Q: The target is the FKBP-type domain of bovine peptidyl-prolyl isomerase FKBP2: GDVLHMHYTGKLEDGTEFDSSLPQNQPFVFSLGTGQVIKGWDQGLLGMCEGEKRKLVIPSELGYGERGAPPKIPGGATLVFEVELLKIE

The starting antibody Fv is: VH: EVQLVQSGAEVKKPGSSVKVSCKASGYTFEDDVFSWVRQAPGQGLEWMGVIDRDSDYLNYAQKFQGRVTITADESTSTAYMELSSLRSEDTAVYYCARQSKDDPSVLSYWGQGTLVTVSS VL: NFMLTQPHSVSESPGKTVTISCTRSSGSFFFFSWQWYQQRPGSAPTTVIYEDSKRPSGVPDRFSGSIDSSSNSASLTISGLKTEDEADYYCQSGGLLLLFWVFGGGTKLTVL

Folding the sequences together gives this model.
Amino acid sequence: GDVLHMHYTGKLEDGTEFDSSLPQNQPFVFSLGTGQVIKGWDQGLLGMCEGEKRKLVIPSELGYGERGAPPKIPGGATLVFEVELLKIE
Amino acid sequence: EVQLVQSGAEVKKPGSSVKVSCKASGYTFEDDVFSWVRQAPGQGLEWMGVIDRDSDYLNYAQKFQGRVTITADESTSTAYMELSSLRSEDTAVYYCARQSKDDPSVLSYWGQGTLVTVSS
Amino acid sequence: NFMLTQPHSVSESPGKTVTISCTRSSGSFFFFSWQWYQQRPGSAPTTVIYEDSKRPSGVPDRFSGSIDSSSNSASLTISGLKTEDEADYYCQSGGLLLLFWVFGGGTKLTVL
């Protein structure tokens, strides 16, 4: 339920970057544990502290499943996120 | 022919609930992602929520959190949307839409719409 | 937090080209693809563009979609405009990490 402010870079398993908050220097803001993000984020970000950096390796069943999120994320993809928690509200 | 067939129009009293069904027929898909969208008279399209049966992924628009329940029955290829605590501003045509990632030429199909009228 | 803004209406003559814009609001957000829907009076919407620029089978090639990632915007372009193109057009996008879909307010296209 906490509101998190984060920077992130998301890559496919082969290293292909599909998204990042860094180029625009705008933190991604969302409520943790409410289904606003993929399951891998809701689970993988539990217990993060402000200033912490974490690498998440998210299997497809906790990401976008067999369908993916075309055109950027193919079906069945394992996702690698590098994240930094900036602020908890 | 590919079709999404929705249940018929309903007239409801304020405070009650409505459950609209959306049955897919006429083709074989391997993906079942259903979105529900409504359109009040003279207004634009408003997304309500989505269900992905294969991943158990479910999300609702914040405006409808706590009032909407979206489900799907794999055995019948039918999605459902239930909206509770109805008010007059919930009067709208409710659409289901289905998407497939495995065949982009069968990208989105919309049901015919279900008019729900909420009146006292 | 996130809104899609479209012009309320556009008009153009048959045979000409029209472009309908769609801009995501500022703030902490991002989207993974853009879709465009056509809705004729009395009918359910139909998809005319998906995955930014792709057309479903049966949609004429005079319909095209484009994006400008630096401005968080997308455009639907209809060339060789026909009277049958007169309809409401909606853009739609969704959050990659905010798992939701957002529609623009719609653009009424008049072909005069």

Where is the site?

A: It centres on the target's hydrophobic Tyr8, Phe28, Val37, Ile38, Trp41, Tyr64 and Phe81, bordered by charged Asp19, Lys39, Arg67 and Lys72. All structures and binding outcomes here are computed, not measured. Numbering runs sequentially along each chain, without an antibody scheme.

Q: The start has no reliable pose, so its contacts are unknown. True or false: leucine in place of both heavy-chain Asp54 and Ser55, in CDR-H2, weakens predicted binding.

A: False; predicted binding tightens, and both mutations carry forward. Heavy-chain Leu54 rests against target Arg67, while heavy-chain Leu55 meets target Tyr64 and hydrogen-bonds through its backbone to target Lys39. That variant also has glutamate in place of heavy-chain Ser105, in CDR-H3, which finds no lasting partner. Added nonpolar contact may anchor the loop, though no mutation is tested alone.

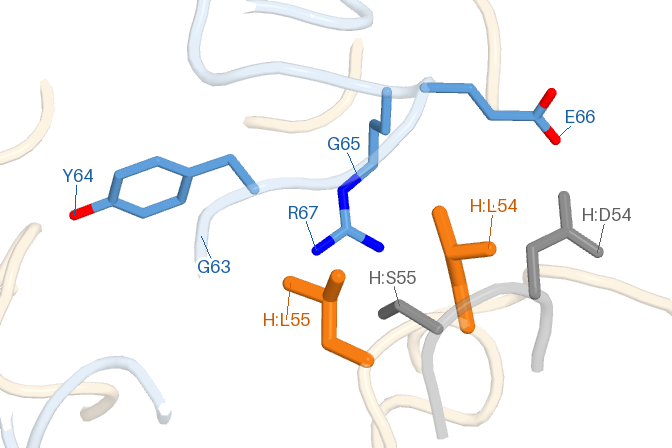
Leucines in place of heavy-chain Asp54 and Ser55 near target Tyr64 and Arg67, with old side chains gray, new ones orange and target residues blue. Dashes in these pictures mark polar contacts in a single prediction; only those that persist from model to model count as bonds in the text.

Q: In CDR-L3, light-chain Leu98 touches target Phe28 and Gln36, and light-chain Leu99 shares a backbone hydrogen bond with that glutamine. With threonine and histidine in their respective places, which is predicted to bind tighter, the variant or the best design so far?

A: Neither, so the variant is dropped. The threonine keeps both contacts and takes over the backbone bond, while the histidine only grazes target Gln36. That handover may explain the tie.

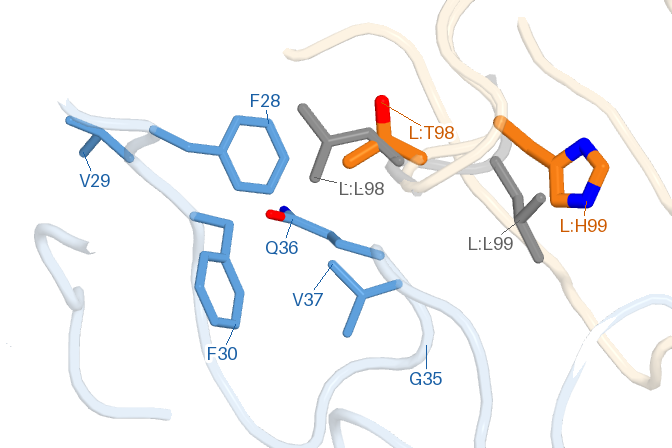
Threonine and histidine in place of light-chain Leu98 and Leu99, near target Phe28 and Gln36.

Q: Light-chain Phe29 touches target Ser21 and Gln26; light-chain Leu97 sits among target Phe28, Ile38, Trp41 and Phe81. Briefly: threonine and tyrosine in their respective places, and predicted binding?

A: Little effect; neither is kept. The pose shifts, the threonine hydrogen-bonds to target Gln26, and the tyrosine bonds to target Asp19 and meets Tyr64. Polar contacts may offset lost hydrophobic packing.

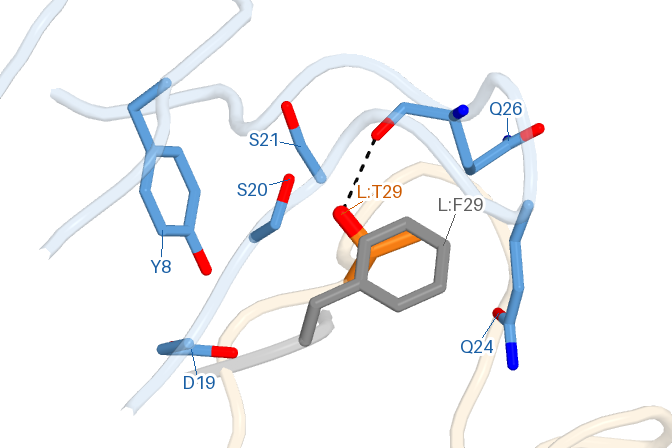
Threonine in place of light-chain Phe29, near target Ser21, Gln24 and Gln26.

Q: Take asparagine in place of heavy-chain Leu55, which contacts target Tyr64 and Lys39; arginine in place of light-chain Phe30, which grazes target Tyr8, Asp19 and Phe28; and tyrosine in place of light-chain Glu51, which grazes target Pro70. Do they help or hurt?

A: They hurt predicted binding and are dropped. No dependable pose remains, so contacts cannot say why; losing the leucine's packing is one possibility.

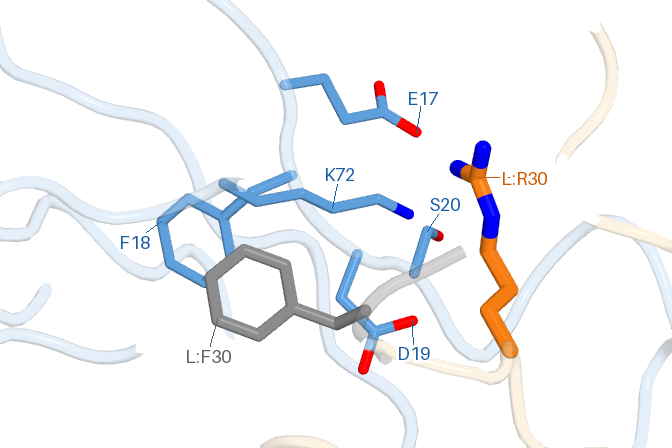
Arginine in place of light-chain Phe30 near target Asp19 and Lys72, with the old binder overlaid on the new pose.

Q: Light-chain Leu96 contacts target Tyr64 and Ile73. With isoleucine there, glycine in place of light-chain Phe30 and threonine in place of light-chain Leu98, is predicted binding better, worse or the same?

A: About the same; none is kept. The isoleucine retains those contacts and adds target Phe18, the threonine still meets target Phe28, and the glycine has no stable contact. The removed ring apparently contributes little.

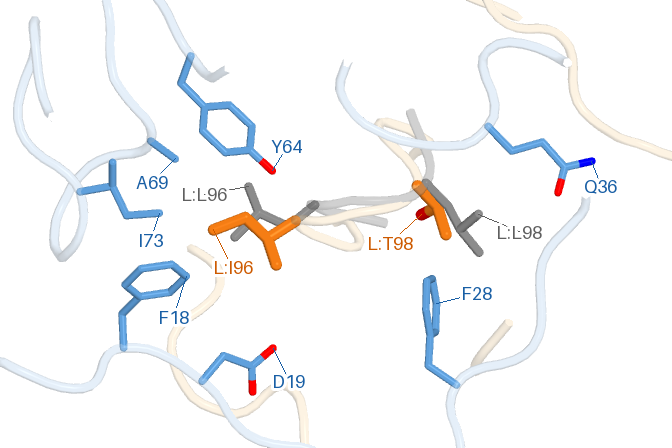
Isoleucine and threonine in place of light-chain Leu96 and Leu98, near target Phe18, Phe28 and Tyr64.

Q: Heavy-chain Lys101 forms a salt bridge with target Glu66. What does glutamate there, with lysine in place of light-chain Phe30, do to affinity?

A: Predicted affinity holds steady, and neither is kept. In a shifted pose, the glutamate brushes target Arg67 and the new lysine hydrogen-bonds to target Gln24, perhaps helping offset the lost bridge.

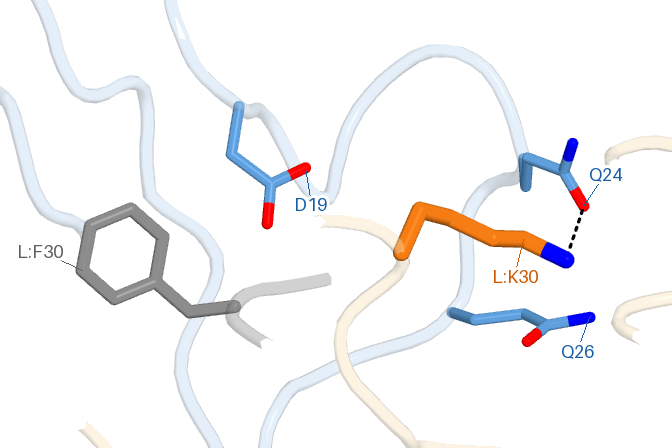
Lysine in place of light-chain Phe30 near target Gln24, with the old binder overlaid on the new pose.

Q: Heavy-chain Leu55 lies against target Tyr64, heavy-chain Asp56 salt-bridges target Lys39, and heavy-chain Tyr57 touches target Val37. True or false: tryptophan, tyrosine and isoleucine in their respective places weaken predicted binding.

A: True, and they are dropped. The pose moves: tryptophan spreads over target Glu61, Tyr64 and Gly65, tyrosine meets target Lys39, and isoleucine skims target Gly35. Added bulk and the lost charge pair are plausible causes.

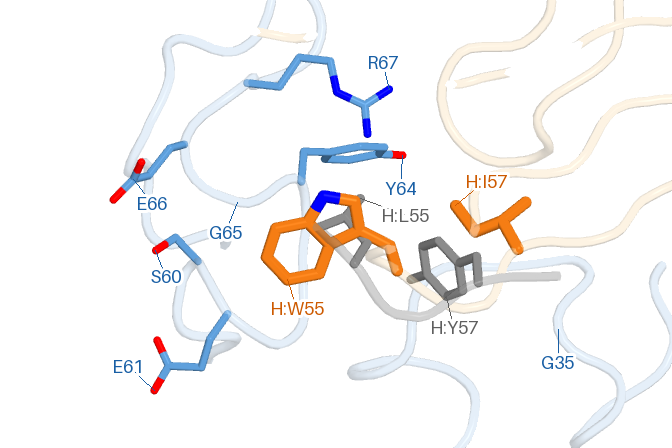
Tryptophan and isoleucine in place of heavy-chain Leu55 and Tyr57, near target Gly35, Glu61 and Tyr64.

Q: Consider isoleucine in place of light-chain Phe29, which touches target Ser21 and Gln26, plus lysine in place of light-chain Phe30. Which is predicted to bind tighter, this variant or the best design so far?

A: The best design so far, which stays. The variant shifts, its isoleucine has no lasting contact, and its lysine makes a backbone hydrogen bond to target Lys72. Lost contact at light-chain position 29 may matter, since the earlier threonine keeps those partners.

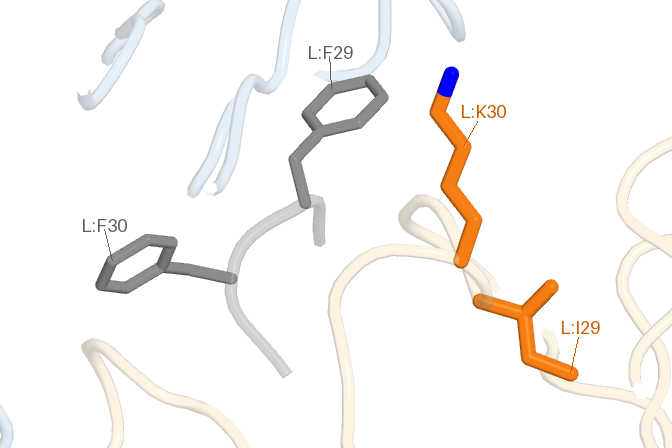
Isoleucine and lysine in place of light-chain Phe29 and Phe30, with the old binder overlaid on the new pose and no target residue close enough to draw.

Q: Briefly: isoleucine in place of heavy-chain Tyr57, which touches target Val37, plus lysine in place of light-chain Phe30, and predicted binding?

A: It improves, and both carry forward. The isoleucine holds target Val37, heavy-chain Asn59 gains a hydrogen bond to target Gln36, and the lysine has no steady partner. A compact aliphatic side chain may suit this patch, but both mutations also occur in losing variants, so context seems important.

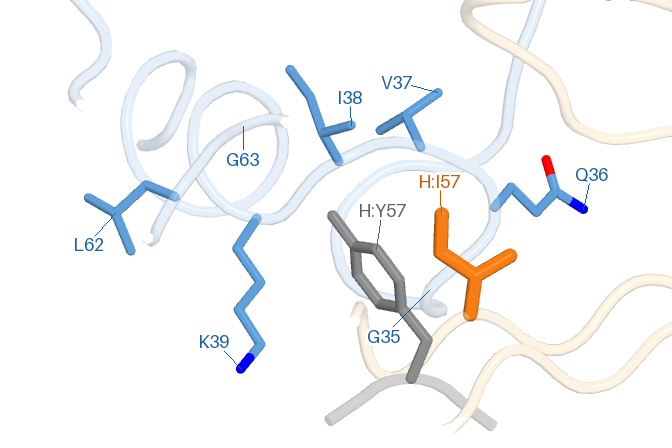
Isoleucine in place of heavy-chain Tyr57, near target Val37 and Ile38.

Q: Heavy-chain Lys101 now touches target Arg67, light-chain Phe32 target Lys72, and light-chain Leu96 target Phe18, Tyr64 and Ile73. Does glutamate in place of the first, with isoleucine in place of the other two, help or hurt?

A: It probably hurts predicted binding; none is kept. All three still reach the target, but heavy-chain Ile57 leaves target Val37 and heavy-chain Asn59 loses its hydrogen bond. The cost may lie in those indirect changes.

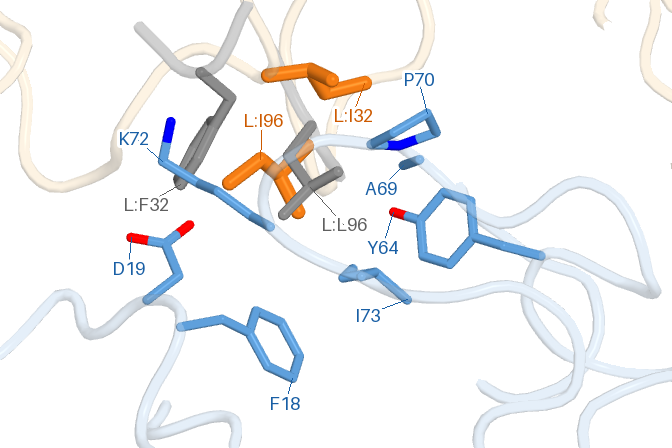
Isoleucines in place of light-chain Phe32 and Leu96, near target Phe18, Ala69 and Lys72.

Q: Heavy-chain Asp52 salt-bridges target Arg67, heavy-chain Asn59 bonds to target Gln36, and light-chain Leu97 nestles among target Tyr8, Phe28, Trp41 and Phe81. With tyrosine, serine and phenylalanine in their respective places, is predicted binding better, worse or the same?

A: Worse, and the variant is dropped. No trustworthy pose emerges. A broken charge pair, a lost hydrogen bond or a crowded pocket could each be responsible.

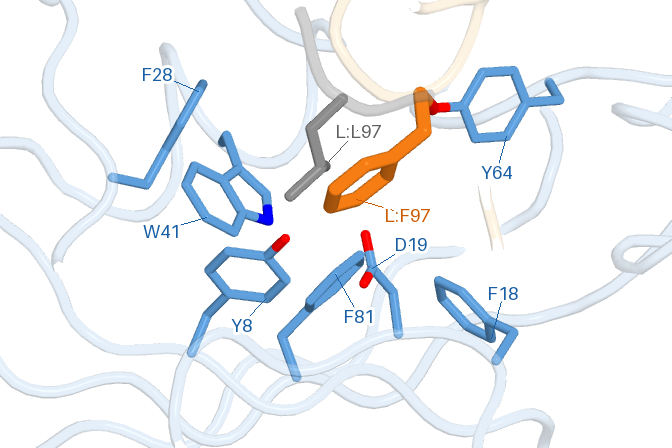
Phenylalanine in place of light-chain Leu97, near target Tyr8, Phe28, Trp41 and Phe81.

Q: Take glutamate in place of heavy-chain Lys101, beside target Arg67; threonine in place of heavy-chain Pro104, which lacks steady contact; and asparagine in place of light-chain Asp52, which grazes target Pro71. What do they do to affinity?

A: They raise predicted affinity, and all carry forward. The threonine lies against target Ala69 and Pro70, hydrogen-bonding to the latter's backbone through both backbone and side chain. Heavy-chain Glu105 now pairs with target Lys72, while the other two mutated residues make little contact. Proline cannot donate hydrogen bonds, so replacing it plausibly helps, though that mutation is not isolated.

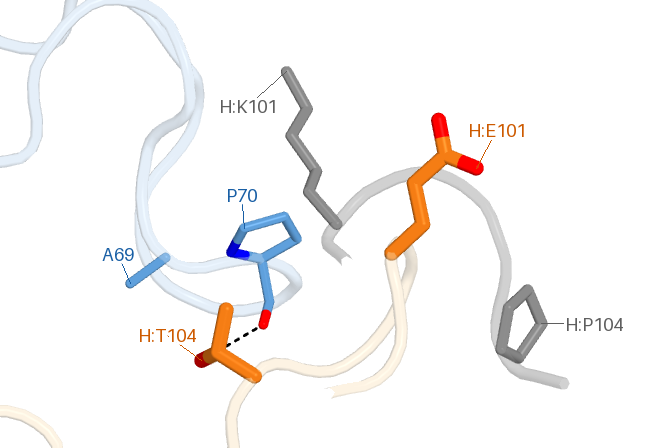
Glutamate and threonine in place of heavy-chain Lys101 and Pro104 near target Ala69 and Pro70, with the old binder overlaid on the new pose.

Q: Heavy-chain Ile57 touches target Val37 and Ile38, heavy-chain Thr104 holds target Pro70, and light-chain Leu98 meets target Phe28 and Gln36. True or false: lysine, asparagine and threonine in their respective places weaken predicted binding.

A: True, by a large margin; all are dropped. The lysine gains a salt bridge with target Asp42, but the pose shifts, and the bonds to target Pro70 and the bridge to target Lys72 vanish. One new charge pair apparently cannot compensate for loosening CDR-H3.

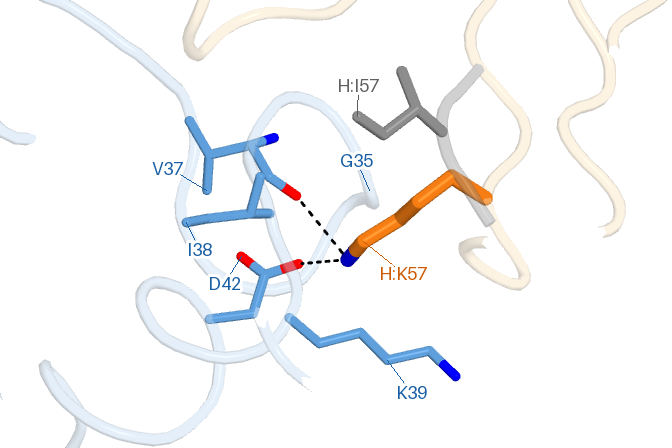
Lysine in place of heavy-chain Ile57, near target Val37, Lys39 and Asp42.

Q: Light-chain Lys30 grazes target Pro23, light-chain Phe32 grazes target Asp19 and Lys72, and light-chain Leu98 meets target Phe28 and Gln36. With tyrosine in place of the first and aspartate in place of the others, which is predicted to bind tighter, the variant or the best design so far?

A: They look equivalent, so nothing changes. The tyrosine brushes target Gln24, light-chain Asp98 still meets target Phe28, and light-chain Asp32 approaches the like-charged target Asp19. Renewed contact between heavy-chain Asn59 and target Gln36 may offset any repulsion.

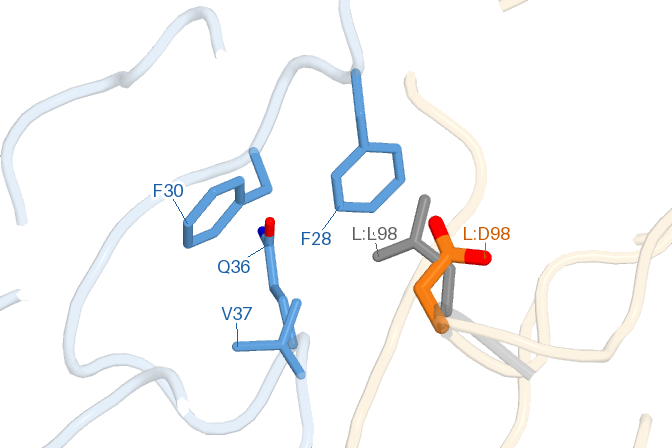
Aspartate in place of light-chain Leu98, near target Phe28 and Gln36.

Q: Which design is best overall?

A: The one with heavy-chain Leu54, Leu55, Ile57, Glu101, Thr104 and Glu105, and light-chain Lys30 and Asn52: VH: EVQLVQSGAEVKKPGSSVKVSCKASGYTFEDDVFSWVRQAPGQGLEWMGVIDRLLDILNYAQKFQGRVTITADESTSTAYMELSSLRSEDTAVYYCARQSEDDTEVLSYWGQGTLVTVSS VL: NFMLTQPHSVSESPGKTVTISCTRSSGSFKFFSWQWYQQRPGSAPTTVIYENSKRPSGVPDRFSGSIDSSSNSASLTISGLKTEDEADYYCQSGGLLLLFWVFGGGTKLTVL

Its predicted binding is far better than the start's, with moderate confidence in the interface.

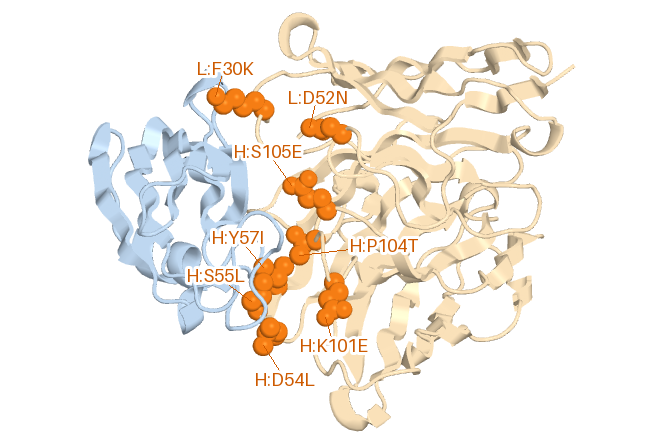
The final complex, with the target pale blue, the binder pale orange and side chains that differ from the start as orange spheres.

Q: What does this target want from a binder?

A: The predictions favor a hydrophobic centre with complementary edges. Light-chain Leu97 occupies the aromatic pocket, and light-chain Phe31 covers target Glu17 through Ser20. Aliphatic side chains at heavy-chain 54, 55 and 57 meet target Arg67, Tyr64 and Val37. Acidic heavy-chain Asp52, Asp56 and Glu105 pair with target Arg67, Lys39 and Lys72, and heavy-chain Thr104 offers a small hydrogen-bond donor to target Pro70. Light-chain 30 and 98 appear more tolerant.

Because mutations come in groups, the warnings are inferences: avoid bulky aromatics across CDR-H2, polar replacements for its aliphatic residues, and new salt bridges gained at the expense of existing contacts.